A minibinder for the tRNA-binding domain of methionine–tRNA ligase

The binder covers a surface made mostly of loops, with a few strand and helix residues, on the tRNA-binding domain of Burkholderia orbicola methionine–tRNA ligase. Hydrophobic side chains lie there among charged and polar groups.

Target: DFAKIDLRIAKIVACQAVEGSDKLLQLTLDVGEEKTRNVFSGIKSAYQPEQLVGKLTVMVANLAPRKMKFGLSEGMVLAASATDEKAEPGLYILEPHSGAKPGMRVK

Starting binder, 69 residues: SEQITLAEFLRIWREAGMPLALIPDEDITLELPGYDEDSPETRRGERLAVAARPSDEAFDRLIAWVESR

Modelled complex:
């Protein structure tokens, strides 16, 4: 069943804080499709928008769009954090090695 | 690929033993067991992180909440 999840490389082409939310950034993602996607992600505690624009990351690309208070969210960006209580707290989006391009599937 | 719902994604993710991905919907993150948005741990993002290791009970509660929406 894991093969049902479509993980893809996406480029963050725009990123901004969300008015009224202390937790969300609004990402505009190029997933290799005709149109970009709008995605909200709870990574504001770890990132300023200017750190993210231009970067590639990994996203779940086949979620049914979800209507949220702030708009329609068309995917989900993956992030990692520590699983060990002794480790420094932190939240990290995933970045592929150089050469990856938007739309490539992790498989 | 066929679209999947958030509930279906969460079931697959848990069954695969993968850490919980950050969910873009603030309401979902508030339903995690022991969540306190004012705690230092929450403010550092520790309870919202993908690698936060919720119990099977926490996953069950999250999935049930998602399906009730």

At the outset, the binder's Ile4 makes backbone hydrogen bonds with target Asn62 and Ala64. From the binder's first helix, Phe9, Ile12, Trp13 and Ala16 cover a hydrophobic patch comprising target Phe2, Ile5, Val60, Leu63, Met76 and Leu78. Each mutant is made from, and compared with, the best design so far, called the template. All structures, gains, losses and neutral effects here are computed rather than measured.

1. E46Y replaces a glutamate in the binder's third helix that has no lasting contact with the target. As far as binding goes, the substitution is predicted to be neutral, and it is not kept. The tyrosine finds no partner either. The binder shifts, pairing its Pro24 backbone with that of target Gly42, but to no evident advantage.

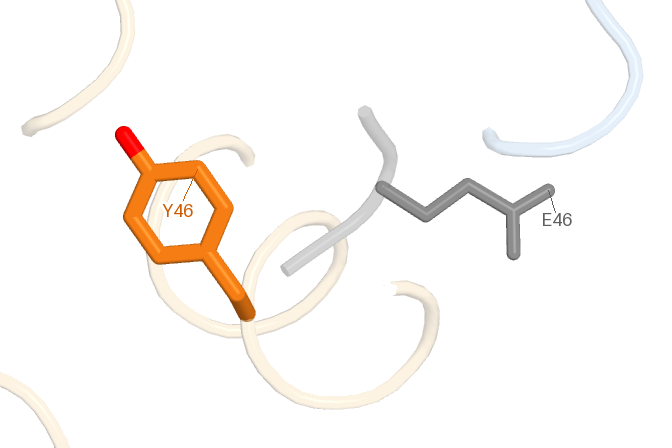
E46Y, with the old binder laid onto the new pose, the old side chain gray and the new one orange; target residues, blue in close-ups, are too distant to appear here. Dashes in these pictures mark polar contacts in a single prediction; the text follows the consensus of the predictions, so the two can differ.

2. W13S removes a first-helix tryptophan that rests on target Phe2, Ile5 and Leu78. According to the structural model, binding is essentially unaffected, and the template stays. The serine only grazes Ile5, but the binder moves, bringing its Ile4 against target Ile5 and Leu63 and its Arg44 into a hydrogen bond with target Ser81. These contacts may compensate for the missing ring.

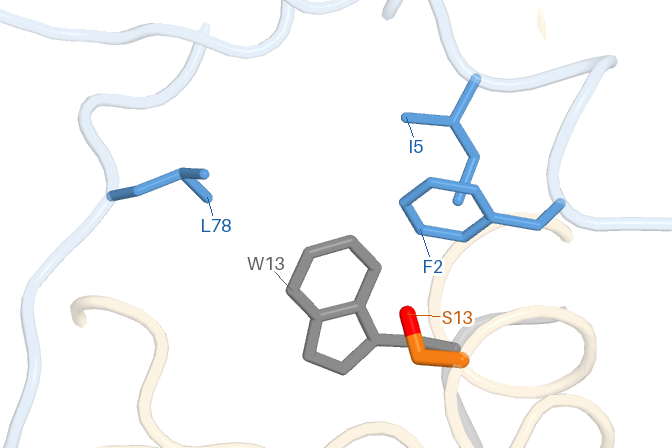
W13S beside target Phe2, Ile5 and Leu78.

3. L22T/P24L/E26L/E46W changes binder loop residues Leu22 and Pro24, which skim the target around Met76, along with the contact-free Glu46. It also removes second-helix Glu26, which hydrogen-bonds to target Ser21 and lies against Lys23 and Leu24. My guess from the prediction is that binding is unchanged, so none is carried forward. In a shifted pose, Thr22 meets target Met76, Val77 and Leu78, while the binder's new Leu24 pairs backbones with target Gly42. Leu26 loses the glutamate's contacts and Trp46 makes none, so gains and losses plausibly cancel.

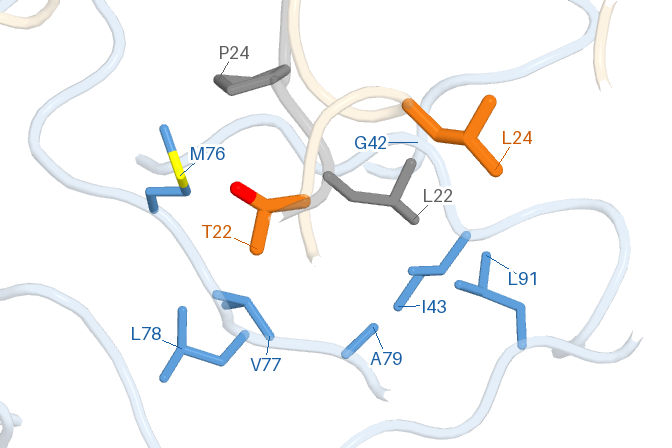
L22T and P24L, with target residues including Gly42, Met76, Val77, Leu78 and Leu91.

4. I4L/F9Y/P24W/A49T alters the binder's backbone-paired Ile4, its Phe9 on target Ile5, Val60, Leu63 and Met76, its lightly touching Pro24, and third-helix Ala49, which has no partner. The mutant shows no real change in predicted affinity and is set aside. The pose moves, yet Leu4 retains the backbone bonds and Tyr9 most of the ring's contacts. Trp24 rests on target Met76, and Thr49 brushes target Ser81. The conservative changes at 4 and 9 probably preserve those residues' roles.

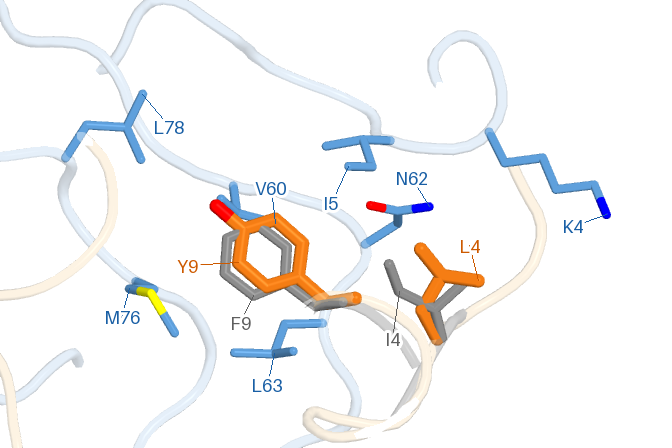
I4L and F9Y, with target residues including Ile5, Val60, Asn62, Leu63 and Met76.

5. E2P/D56S/L62F/W65F changes binder Glu2, whose backbone bonds to target Asn62, and three fourth-helix residues outside the interface. Relative to the template, the set seems to leave modelled complex formation unaffected, and the starting design remains in place. Pro2 keeps the hydrogen bond despite a shift in pose, and the other three still make no stable contact. The target apparently makes little use of these side chains.

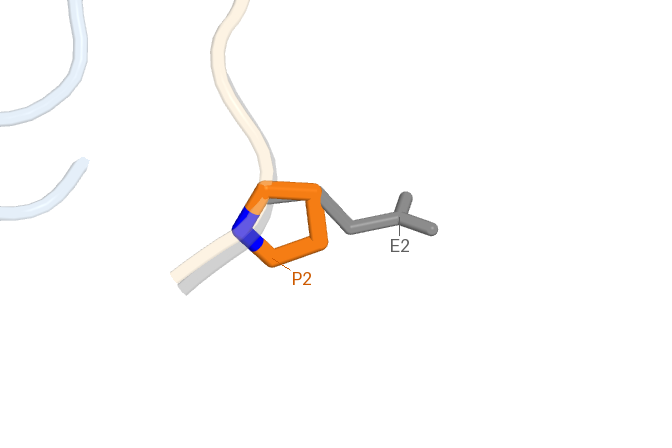
E2P, with no target residue near enough to draw.

6. A21S adds a hydroxyl to a binder loop alanine that just reaches target Leu78. For binding, the substitution is predicted to be strongly beneficial, and this mutant becomes the template. The binder's Ser21 now hydrogen-bonds through its backbone to target Ser81, including a main-chain pairing. Because the bonds come from the backbone, I suspect serine favors a loop conformation or placement that lines the chains up.

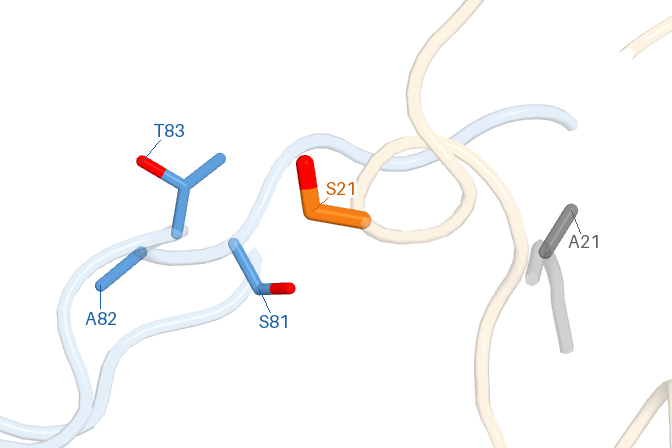
A21S, with the old binder laid onto the new pose, beside target Ser81, Ala82 and Thr83.

7. I12R/E31G/E46R/W65F replaces binder Ile12, which contacts target Asp1, Phe2, Lys4 and Ile5, and Glu46, which in this template forms a salt bridge with target Lys23. Second-helix Glu31 and fourth-helix Trp65 have no stable partners. In the model, binding increases slightly, and all four are kept. Arg12 lies against target Lys4 and Ile5, Gly31 skims target Arg66, Lys67 and Met68, and Phe65 stays clear. Both arginines sit near target lysines, which should be unfavorable, so the contacts do not explain the gain, and no single substitution can be credited.

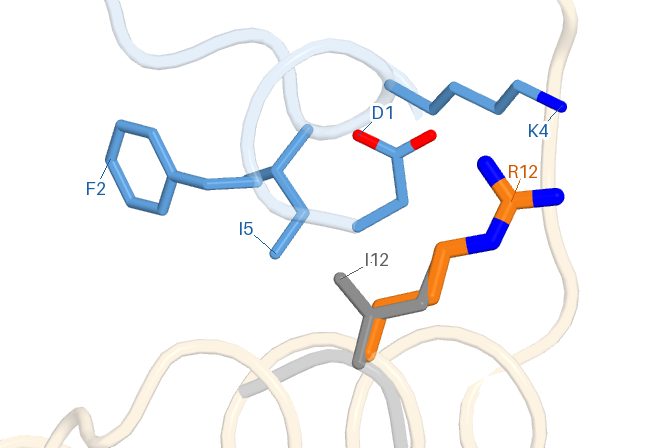
I12R beside target Asp1, Phe2, Lys4 and Ile5.

8. R12I/D25S/T29D/G31E reverts binder Arg12, on target Lys4 and Ile5, and Gly31, near target Arg66. It also changes second-helix Asp25 and Thr29, neither now in steady contact. I expect from the calculation that binding weakens greatly, so the template stands. Ile12 regains its former contacts, Glu31 leans on target Arg66, and Ser25 and Asp29 remain unpaired. Binder Leu30 leaves target Leu24 for Arg66, suggesting a disturbed second helix, though the cause is not isolated.

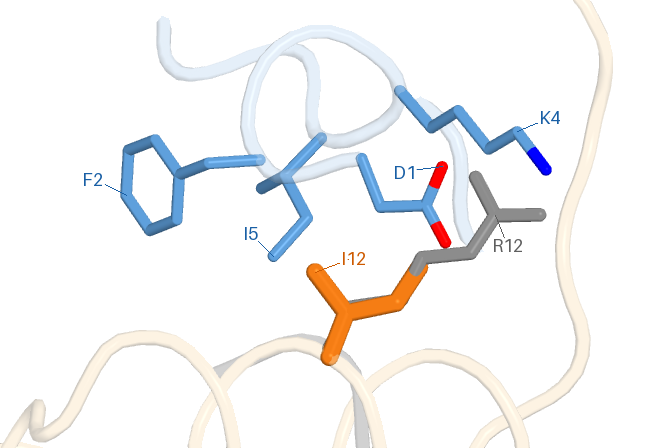
R12I beside target Asp1, Phe2, Lys4 and Ile5.

9. Q3S/E15R/A16Y/G31Q involves binder Gln3 on target Ala64, Glu15 grazing target Asp1, Ala16 on target Phe2, and Gly31 again. The result is a loss in predicted affinity, and the mutant is dropped. Ser3 still meets Ala64, Arg15 has no partner, Tyr16 extends to target Ile5, and Gln31 makes a backbone hydrogen bond to target Arg66. Meanwhile, binder Ser1 loses its packing against target Asp6 and Asn62. The bulkier residues may gain contacts at the expense of the fit elsewhere.

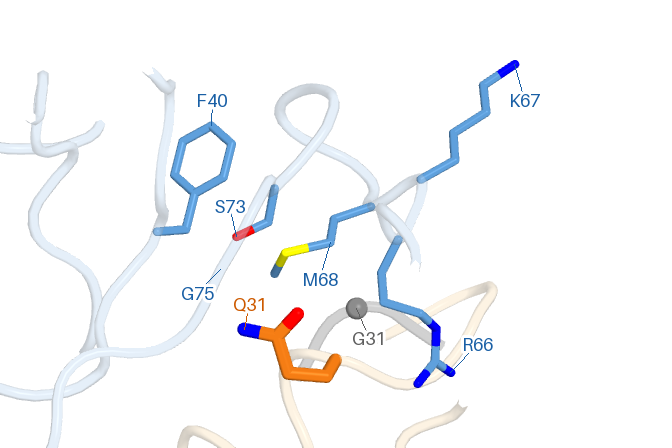
G31Q, with target residues including Phe40, Arg66, Lys67 and Met68.

10. L30A shortens a second-helix leucine lying against target Leu24, Phe40 and Met68. Relative to the template, it seems to favor complex formation in the model, and it is carried forward. The alanine only brushes Leu24 and Met68, so added contact at this position is not the explanation. Perhaps the leucine crowds the site, and a methyl group lets the helix settle better.

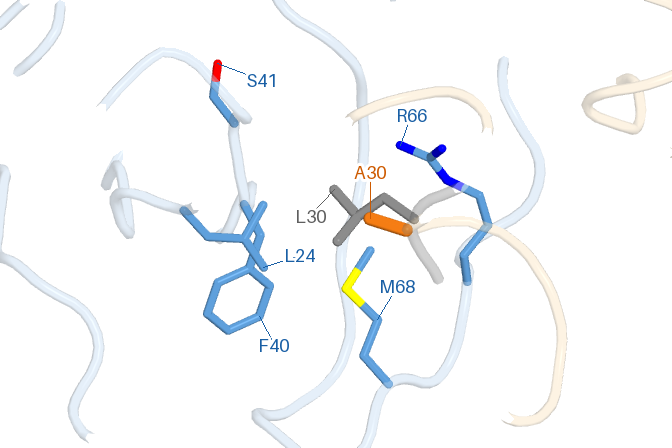
L30A among target Leu24, Phe40, Ser41, Arg66 and Met68.

11. D36G removes a binder loop aspartate with no persistent target contact. As far as binding goes, it is computed to be severely detrimental, and Asp36 stays. Gly36 just reaches target Lys69, while neighboring binder Glu37 loses its hydrogen bond to target Ser21 and binder Asp27 comes off target Ser41. A new salt bridge from binder Arg12 to target Asp1 does not make up the difference. Glycine's flexibility may loosen a loop that positions other residues.

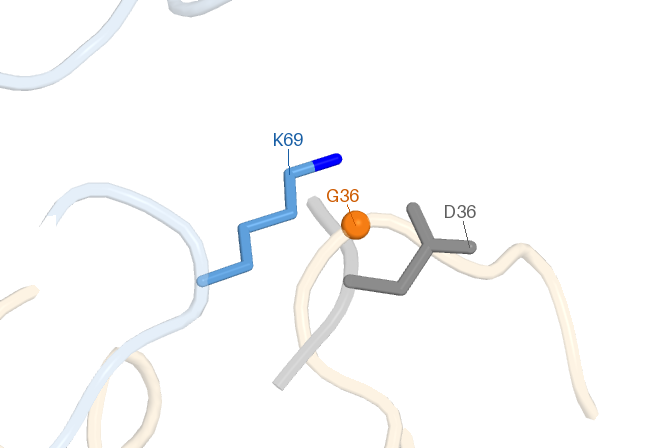
D36G beside target Lys69.

12. M18I changes the binder methionine that rests on target Phe2 from the loop after the first helix. According to the structural model, binding decreases sharply, and the methionine is retained. Isoleucine still touches Phe2, but binder Phe9, Trp13 and Leu22 lose contact with target Met76, Ile5 and Leu94, respectively, despite gains elsewhere. Branching close to the backbone probably fits this loop poorly and unsettles the packing on either side.

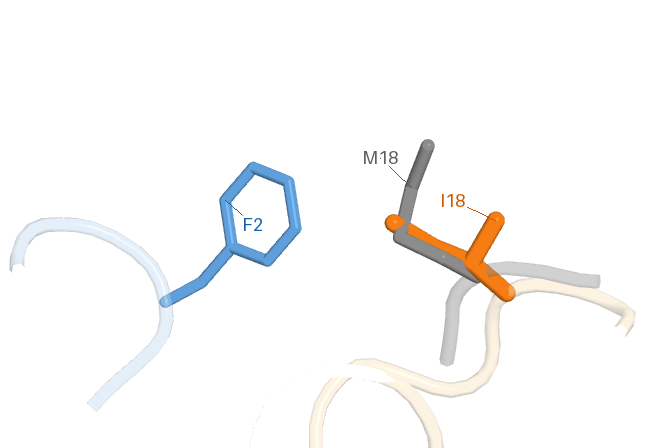
M18I beside target Phe2.

13. P24W, now on its own, replaces a binder proline in glancing contact with target Gly42, Ile43, Val77 and Ala79. My reading of the prediction is that binding is about the same, so the template holds. The tryptophan hydrogen-bonds to the Gly42 backbone and lies against target Ser81 and Leu91. However, binder Asp27 gives up its packing with target Ser41 and its bond to target Arg66, possibly an even trade.

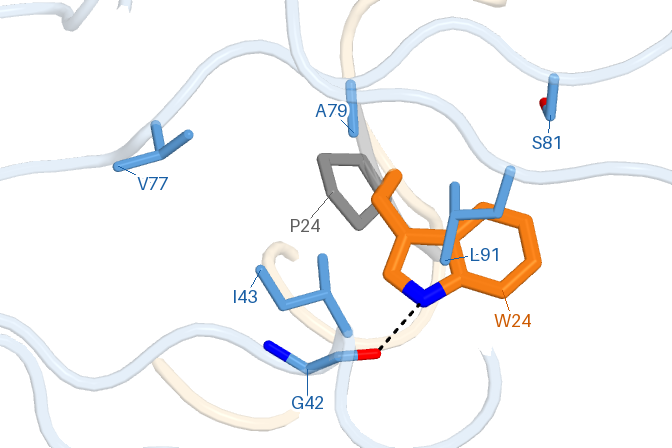
P24W among target Gly42, Ile43, Val77, Ala79, Ser81 and Leu91.

14. S1Y enlarges the binder's first residue, which hydrogen-bonds to target Asp6 and also touches Asn62. Against the target, this mutant loses predicted affinity and is not kept. Tyrosine spreads onto target Lys4, Ile5 and Arg105, exchanging the Asp6 hydrogen bond for one to Arg105, while binder Arg12 moves from target Lys4 to Ala3. The compact serine interaction may be worth more than the wider footprint.

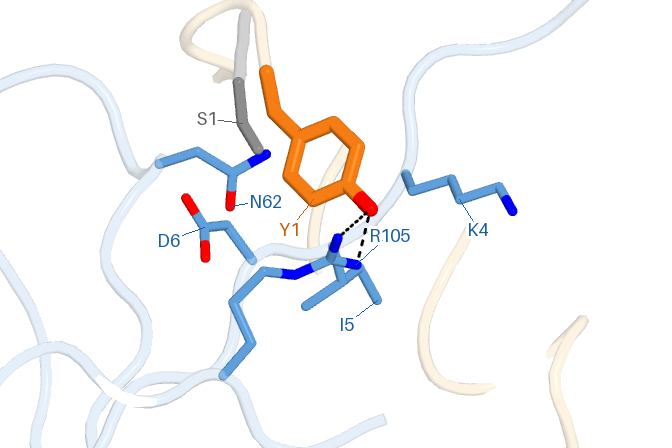
S1Y among target Lys4, Ile5, Asp6, Asn62 and Arg105.

The best design is mutant 10, which carries I12R/A21S/L30A/E31G/E46R/W65F. It is predicted to bind far better than the starting design, and its interface is modelled with confidence.

Final binder: SEQITLAEFLRRWREAGMPLSLIPDEDITAGLPGYDEDSPETRRGRRLAVAARPSDEAFDRLIAFVESR

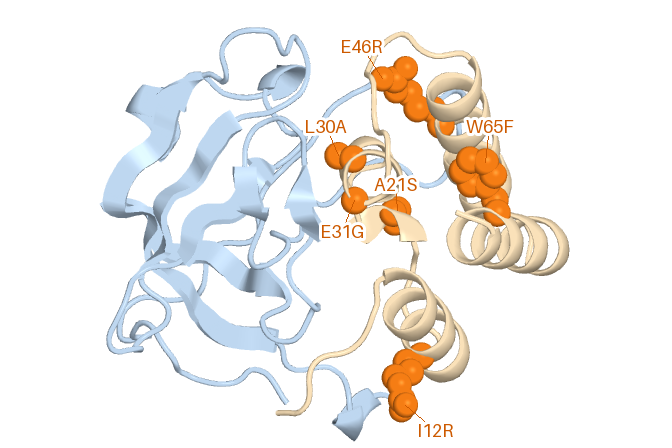
The final complex, with the target pale blue, the binder pale orange and side chains that differ from the start as orange spheres.

The predictions favor a binder that pairs with this target's exposed backbone: binder Ile4 with Asn62 and Ala64, binder Leu22 with Ala79, and binder Ser21, the clearest single gain, with Ser81. The hydrophobic patch is covered by aromatic residues at binder positions 9 and 13, although Trp13 is dispensable in the starting design. Unbranched methionine is much preferred to isoleucine at 18. Binder Asp27 and Glu37 add hydrogen bonds to the target loops around Gly42 and Ser21, respectively.

The models also favor small binder side chains at positions 1 and 30, serine and alanine, and aspartate over glycine at 36, even without a direct contact. Arg12, Gly31, Arg46 and Phe65 are supported only as a group, and only slightly. They argue against adding bulk merely to touch more of the target, since such local gains repeatedly come with lost contacts elsewhere.